The binder covers a broad surface of a bacterial protein from the carboxymuconolactone decarboxylase family: a charged helix near the N-terminus, the proline-rich loop that follows it, and parts of several later helices.

Target sequence: MTPDELLEHGIRTRREVLGIDLPPPAAGTEAFFNAYADSVLRWCWGEVWNRPGLDRRSRSVATLAILVTLGKQEELRLHVQAALRNGLSAEEIREVVLHSTVYAGVPAGGSAFQTVLATLKDLGELSKEAS

The starting design is a four-helix minibinder of 83 residues: SLYARLSPEDREHVRRYLRKLVEIGEAVERGLSYEEIRRRYPRPMVAFRYYFGDLEGLSPEEALLAWRERALSYAERNGIDLD

This is the structural model for those sequences.
Amino acid sequence: MTPDELLEHGIRTRREVLGIDLPPPAAGTEAFFNAYADSVLRWCWGEVWNRPGLDRRSRSVATLAILVTLGKQEELRLHVQAALRNGLSAEEIREVVLHSTVYAGVPAGGSAFQTVLATLKDLGELSKEAS
Amino acid sequence: SLYARLSPEDREHVRRYLRKLVEIGEAVERGLSYEEIRRRYPRPMVAFRYYFGDLEGLSPEEALLAWRERALSYAERNGIDLD
Repeated sequence: MTPDELLEHGIRTRREVLGIDLPPPAAGTEAFFNAYADSVLRWCWGEVWNRPGLDRRSRSVATLAILVTLGKQEELRLHVQAALRNGLSAEEIREVVLHSTVYAGVPAGGSAFQTVLATLKDLGELSKEAS
Repeated sequence: SLYARLSPEDREHVRRYLRKLVEIGEAVERGLSYEEIRRRYPRPMVAFRYYFGDLEGLSPEEALLAWRERALSYAERNGIDLD
């Protein structure tokens, strides 16, 4: 696969996983952001997410657990959407946070739970299952 | 440019996304609140705060208007027809 084909695969994979397209960079910032974005698109999205040894659903589980542990709330919001697209239910996402809490600690798990709850509400994936 | 390196199919995806950003900014100009925007466009709004630190100091509505201008500027710079 050529570098341009890998970049194109990365862009498509990112869209499939996250459900959003590339944001338009501000004028005058393209070269700076594109240098970083190009690398991430090729390696993260074009290569790692497309490797056959682990399916996208399982990659989302791992990603959620890492983001809970690191306390990356904005990226966690984005990856809740990705997890739903990759086949996790809202209930399964809750279970990933609970499991991660055991190993990352209650403060990290509690913060992540609030972010996940708010994100699921925003996406309309929570309100109908209150019982 | 990154846009120029895309296939025709991927260019159309970018065009559609830029149109969506413009549409959202226009809705704000017509008076829709951020809460109404979140209901109408949940997926774009999930990503909204992740992408840009220049959202700091702006109200959510102001930031969405800034995104409209960014989308229009990007389209102009890349020769993208949004109509």

All structures and binding outcomes here are predictions from modeled interfaces, not measurements. Each mutant is made from, and compared with, the best design so far, called the working design. Residues belong to the binder unless labeled as the target's.

## Mutant 1

This mutant combines R5Q, L21I, Y50R and Y51W. R5 forms a salt bridge with target D4, L21 touches target P24, Y50 rests on target E74, E75 and L78, and Y51 hydrogen-bonds to target R14.

Binding is predicted to be far worse, with no reliable pose. The lost salt bridge or a poor fit of the bulkier tryptophan could contribute.

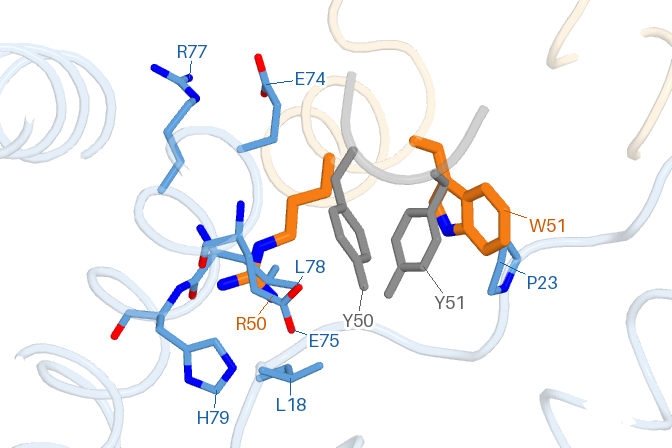
Y51W and Y50R overlaid on the earlier pose near target P23, E74 and L78, with old side chains gray, new ones orange and target residues blue. Here and below, any dashes link polar atoms that lie close in one sampled model; the discussion ignores those that don't recur across predictions.

## Mutant 2

Next come L21M, Y50Q, Y51E and R77Y. The first three sites touch the target's proline-rich loop and its helix around E74. R77 hydrogen-bonds to the backbone of target P25 and pairs with target E30.

The mutant comes out behind in the prediction. M21 and Q50 keep their partners, but E51 reaches only target P23. Y77 touches target E30 without the salt bridge or backbone bond, a plausible cost.

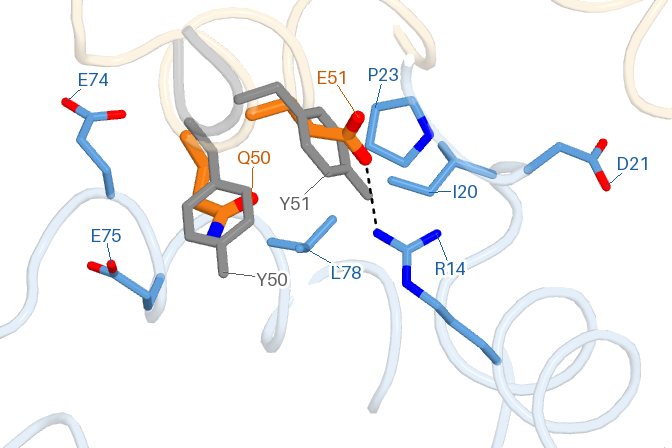
Y51E and Y50Q near target R14, P23, E74 and L78.

## Mutant 3

H13R, R43Y, W67F and R70V alter residues that touch target R15, Q81, the P23–P24 pair and A26, respectively.

A much weaker binder is expected, and its placement is uncertain. Arginine at 13 may repel target R15, while phenylalanine offers the prolines less surface than tryptophan.

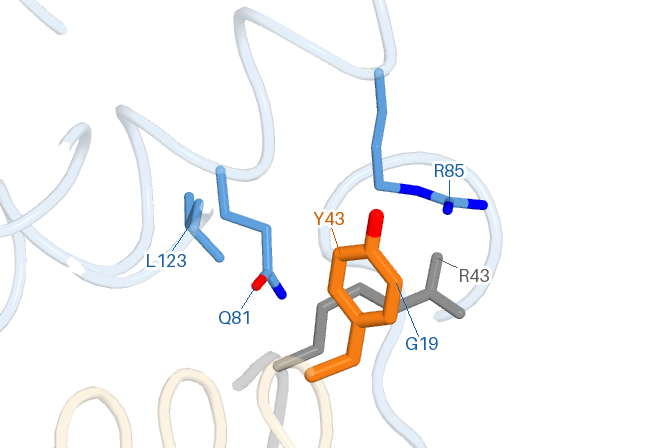
R43Y overlaid on the earlier pose near target Q81, R85 and L123.

## Mutant 4

E9M and D10T replace two acids on helix 1. Both form salt bridges with target R12, and D10 also pairs with target R15.

The pair is predicted to impair binding severely, leaving no dependable pose. These arginines probably need a negative partner, which neither replacement supplies.

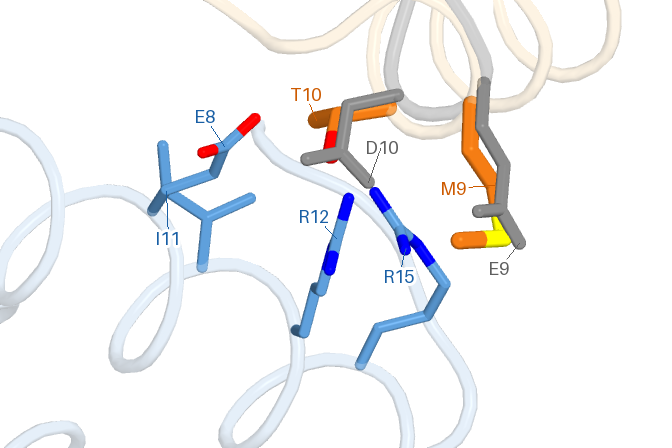
D10T and E9M overlaid on the earlier pose near target R12 and R15.

## Mutant 5

Here the mutations are D10Y, H13E, Y17E and R70M. D10 and H13 meet target R15, Y17 lies against target D21 and L22, and R70 touches target A26.

This set is predicted to diminish binding sharply, and no trustworthy pose emerges. It removes the aspartate's salt bridges and puts an acid near target D21, both potentially unfavorable.

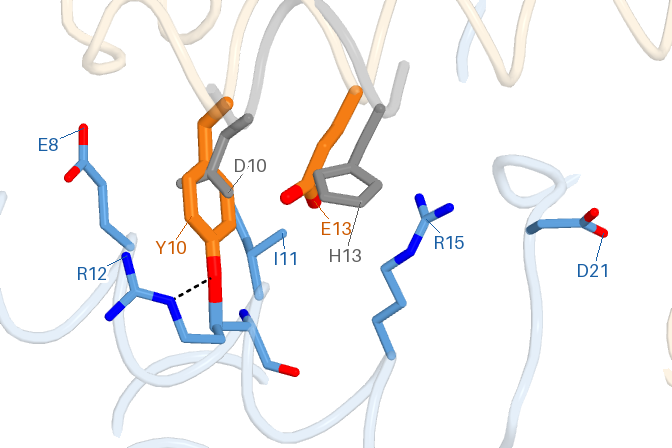
D10Y and H13E near target R12, R15 and D21.

## Mutant 6

S7F, L21A, A47L and R70H come together. S7 hydrogen-bonds to target E8 and R12, A47 grazes target I20 and L78, and L21 and R70 touch target P24 and A26.

The mutant falls far behind in the prediction, with its position unresolved. Phenylalanine cannot make serine's side-chain hydrogen bonds, and alanine may leave the proline uncovered.

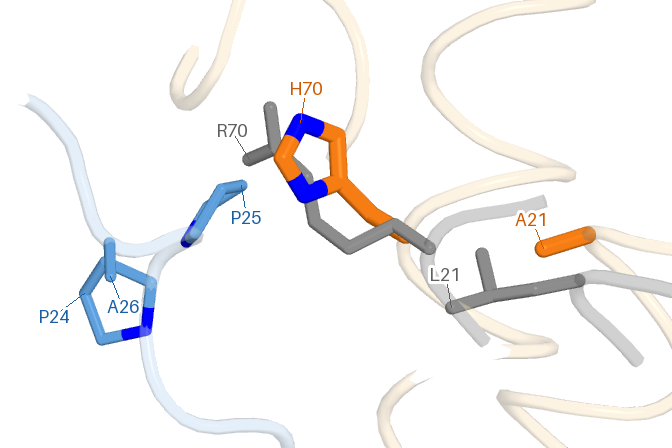
R70H and L21A near target P24, P25 and A26.

## Mutant 7

D10E, Y17H, R38N and R77M affect Y17, beside target D21 and L22, and three salt-bridging residues. D10 pairs with target R12 and R15, R38 with target D122, and R77 with target E30.

It is expected to be a far weaker binder and has no convincing pose. Glutamate preserves the charge at 10, but its extra length or the loss of two arginines may disrupt the pairing.

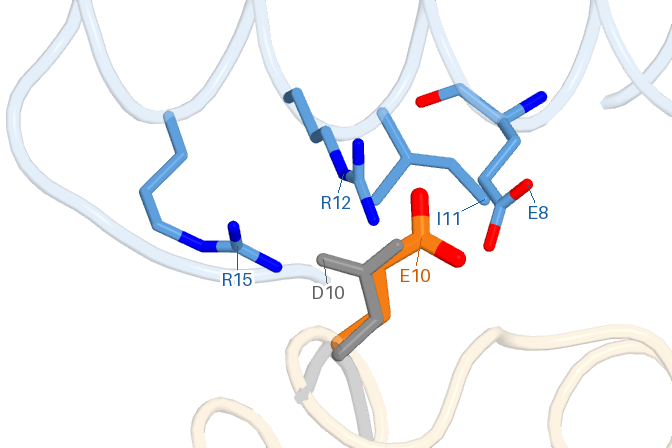
D10E overlaid on the earlier pose near target R12 and R15.

## Mutant 8

The mutations are L2I, Y17F, A27L and Y51M. L2 touches only target L7, Y17 meets target D21 and L22, and A27 has no lasting contact. Y51 lies against target R14, I20 and P23, hydrogen-bonding to the arginine.

Together they are predicted to boost binding greatly, and this becomes the working design. I2 now reaches target L22, N34, A37 and L41 as well as L7, and F17 adds target I20. L27 stays off the interface, while M51 only brushes target P23. Broader hydrophobic packing likely outweighs the lost hydrogen bond, though no single mutation can be credited.

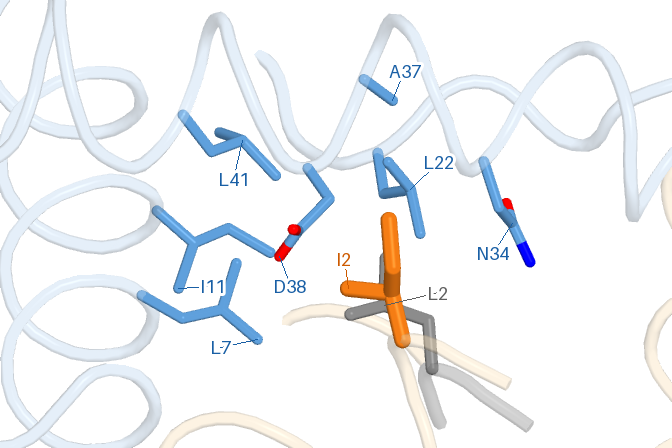
L2I near target L7, L22, N34, A37 and L41.

## Mutant 9

R5E and R49V remove two arginines. R5 now bridges to target D4 and D38, while R49 sits against the like-charged target R77.

The mutant is predicted to bind much worse and lacks a credible pose. Placing glutamate beside two aspartates is the likelier problem, since it turns attraction into repulsion.

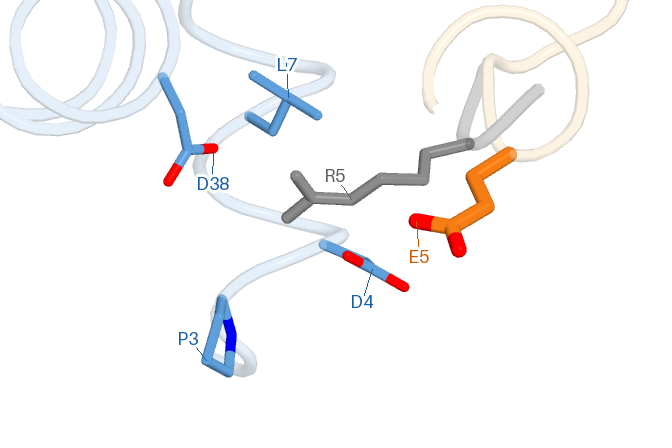
R5E overlaid on the earlier pose near target D4, L7 and D38.

## Mutant 10

P44T and R49G both fall in helix 3. P44 has no persistent target contact, and R49 lies against target R77.

The pair is predicted to improve binding and is carried forward. T44 remains off the interface, G49 grazes target E74, and V46 gains contact with target R77, although R43 loses a salt bridge to target E125. Relief of repulsion between the arginines may help, as may replacing a helical proline.

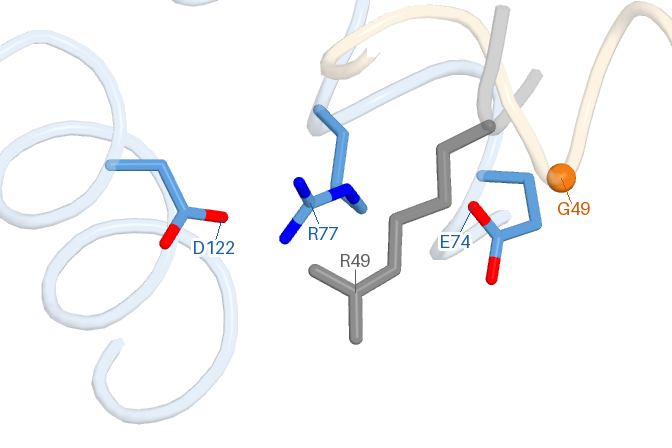
R49G near target E74, R77 and D122.

## Mutant 11

F17Y, G49R and M51Y restore starting residues, alongside R43E. F17 covers target I20, D21 and L22, G49 skims target E74, and M51 touches target P23. R43 has a backbone hydrogen bond with target Q81 and sits near target R85.

A weaker binder is expected, despite new salt bridges from E43 to target R85 and from R49 to target D122. The backbone bond disappears and R49 again approaches target R77, which may offset those gains.

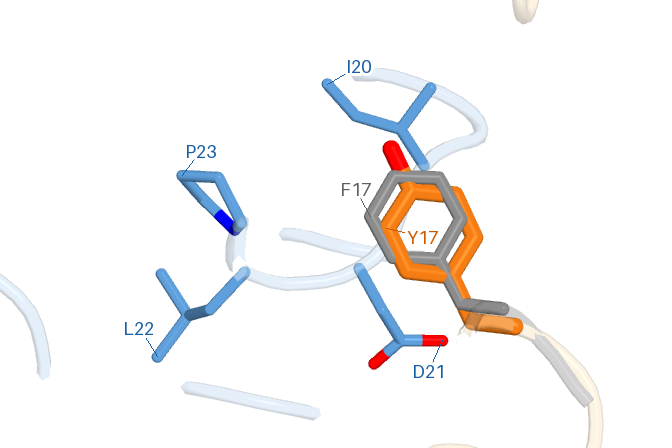
F17Y near target I20, D21 and L22.

## Mutant 12

L18M, Y50F, R70I and R77L are tried next. The first three old residues touch target P24, L78 and A26, respectively, and R77 holds target P25 and E30.

Predicted binding drops steeply. M18 shifts to target P23 and F50 adds target E75, but I70 and L77 lose steady contact, and I2 loses most of its partners. The shorter, nonpolar residues probably cannot secure the end of the target's loop.

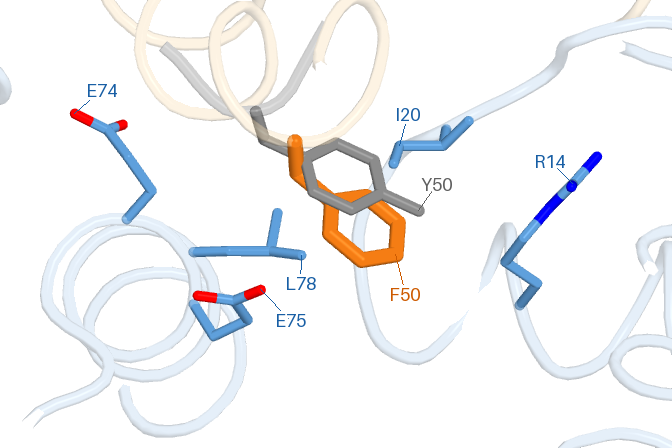
Y50F near target E74, E75 and L78.

## Mutant 13

This mutant carries I2L, S33T, G49R and A66V. I2 nestles among target L22, N34, A37 and L41, G49 is near target E74, and S33 and A66 lie off the interface.

It comes out far behind in the prediction. R49 gains a salt bridge with target E74, but L2 retreats to target L7 alone. This echoes the starting design and suggests that isoleucine's branching fits the patch better.

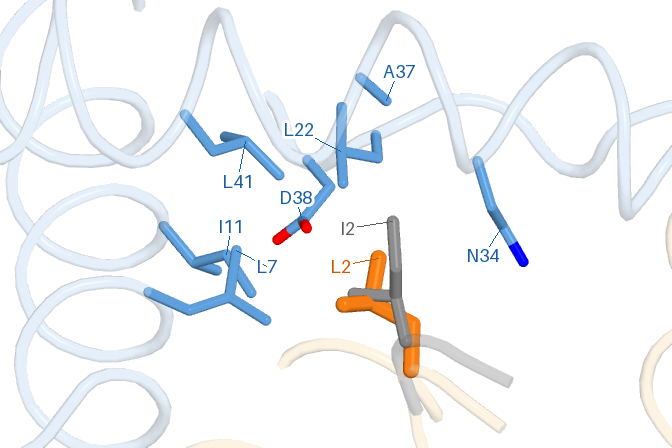
I2L near target L7, L22, A37 and L41.

## Mutant 14

S1Q and G49I enlarge two small residues. S1 lightly touches target E30 and N34, and G49 does the same with target E74.

The mutations are predicted to diminish binding. Q1 remains marginal, I49 finds no steady partner, and P42 and F52 gain contacts. These changes do not explain the decline.

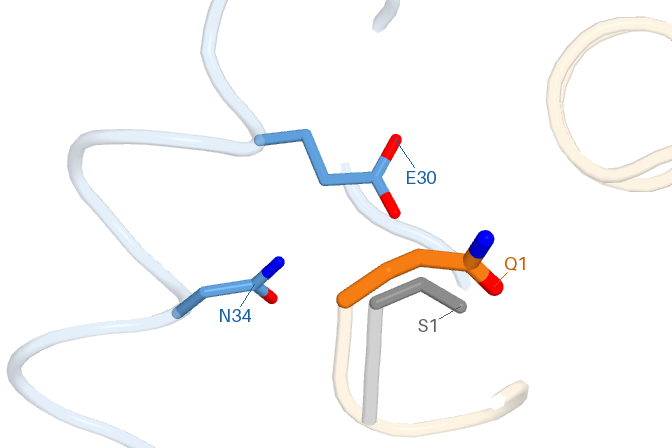
S1Q near target E30 and N34.

## Mutant 15

R5N, L6R, F17M and L18M alter the binder's N-terminal region. R5 pairs with target D4 and D38, L6 touches target I11, and F17 and L18 line the proline-rich loop.

Much weaker binding is expected. R6 and M18 retain their partners, but N5 merely brushes target E8, M17 keeps only target D21, and I2 loses target A37 and L41. Losing both salt bridges and hydrophobic packing probably loosens this end.

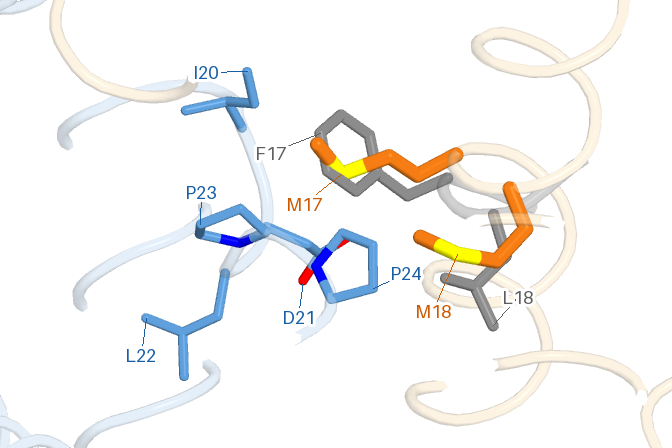
F17M and L18M near target I20, D21, L22 and P24.

## Mutant 16

R5N, R43S, V46H and R77S replace three arginines and a valine. The arginines engage target D4 and D38, Q81, and P25 and E30, respectively. V46 sits among target R77, Q81, T119 and L123.

Binding is predicted to suffer badly, and the pose is uncertain. Several salt bridges become impossible, and histidine may crowd the valine's site.

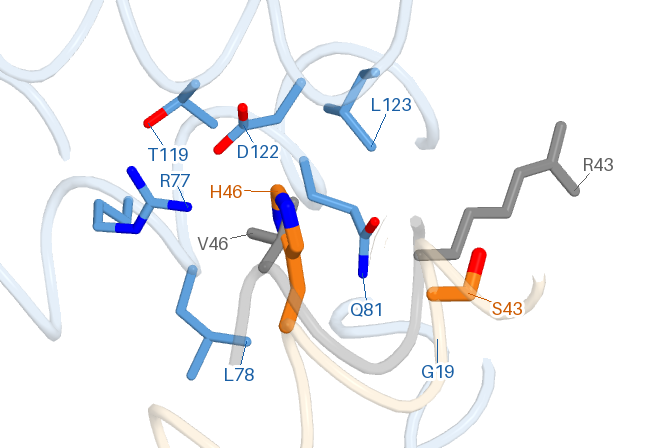
V46H and R43S overlaid on the earlier pose near target Q81, T119 and L123.

## Mutant 17

Now I2F, H13F, F17M and R43N are combined. I2 occupies the patch around target A37, H13 touches target R15, F17 covers target I20 through L22, and R43 meets target Q81.

The mutant is predicted to bind far worse, without a well-defined pose. Phenylalanine may be too large at position 2, and methionine may again cover the loop poorly.

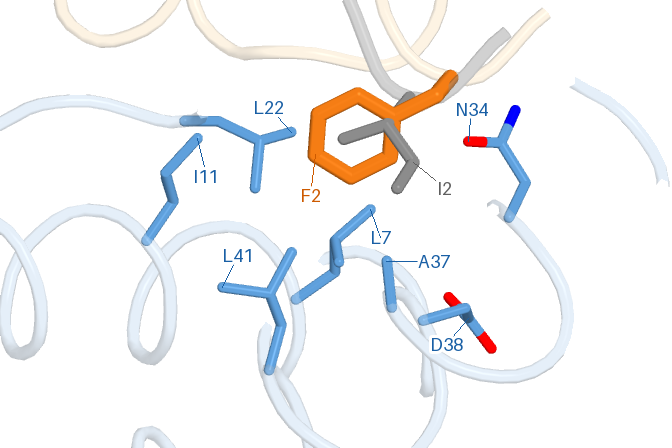
I2F overlaid on the earlier pose near target L22, A37 and L41.

## Mutant 18

The set here is L6V, S7T, R43V and R70N. L6 touches target I11, S7 and R43 hydrogen-bond to target E8 and Q81, respectively, and R70 rests on target A26.

It trails by a wide margin in the prediction. V6 keeps its partner and N70 spreads along target P24 through A26, but T7 and V43 lose their hydrogen bonds. The added loop contacts apparently cannot compensate.

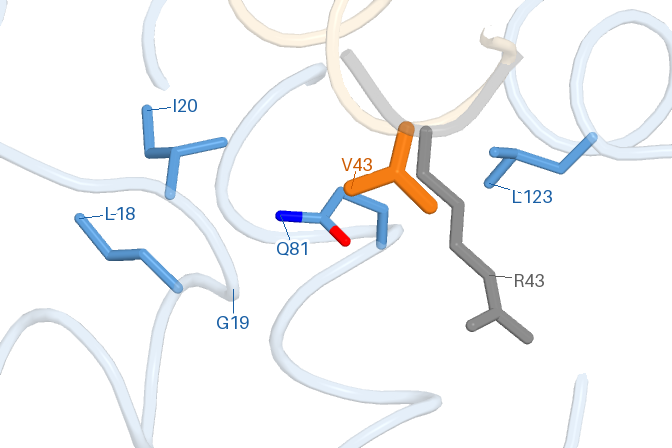
R43V near target I20, Q81 and L123.

## Mutant 19

S1D, L6I, S7Q and D10L cluster near the N-terminus. S1 grazes target E30 and N34, L6 touches target I11, S7 bonds to target E8, and D10 pairs with target R12 and R15.

These are predicted to impair binding heavily, with no reliable placement. Leucine cannot form the salt bridges, and D1 may repel target E30.

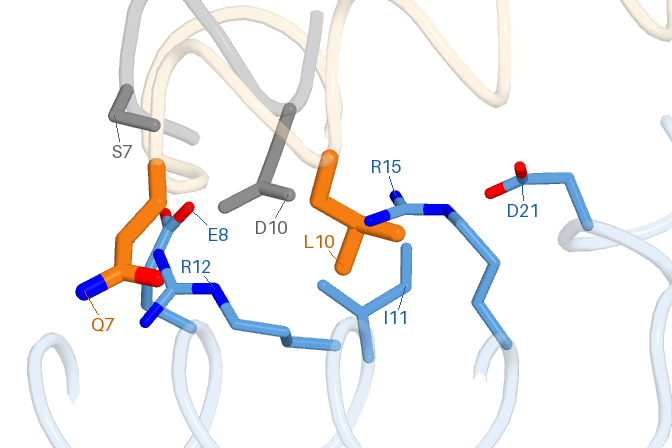
D10L and S7Q overlaid on the earlier pose near target E8, R12 and R15.

## What the predictions favor

The best design is mutant 10, which carries L2I, Y17F, A27L, P44T, R49G and Y51M. It has a confidently modeled interface and is expected to be a much stronger binder than the start.

Final sequence: SIYARLSPEDREHVRRFLRKLVEIGELVERGLSYEEIRRRYPRTMVAFGYMFGDLEGLSPEEALLAWRERALSYAERNGIDLD

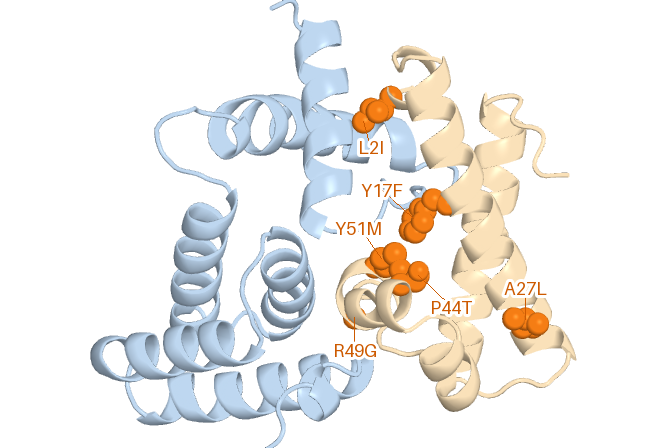
The final complex, with the target pale blue, the binder pale orange and side chains that differ from the start as orange spheres.

Because every mutant changes several residues, these preferences are inferences. The predictions favor hydrophobic packing from isoleucine at 2 against target L22, A37 and L41, phenylalanine at 17 against target I20 through L22, and a compact valine at 46 near target T119 and L123. L18, L21, M51, W67 and Y74 cover the target's prolines.

Around that packing, they favor arginine at 5 for target D4 and D38, aspartate at 10 for target R12 and R15, and arginine at 77 for target P25 and E30. Serine at 7 and arginine at 43 preserve hydrogen bonds to target E8 and Q81, and glycine at 49 leaves room beside target R77.

The changes to avoid are removing those polar partners, swapping I2 for leucine or phenylalanine, and putting a large residue at 49. Even a new salt bridge need not improve predicted binding when existing packing or hydrogen bonds are lost with it.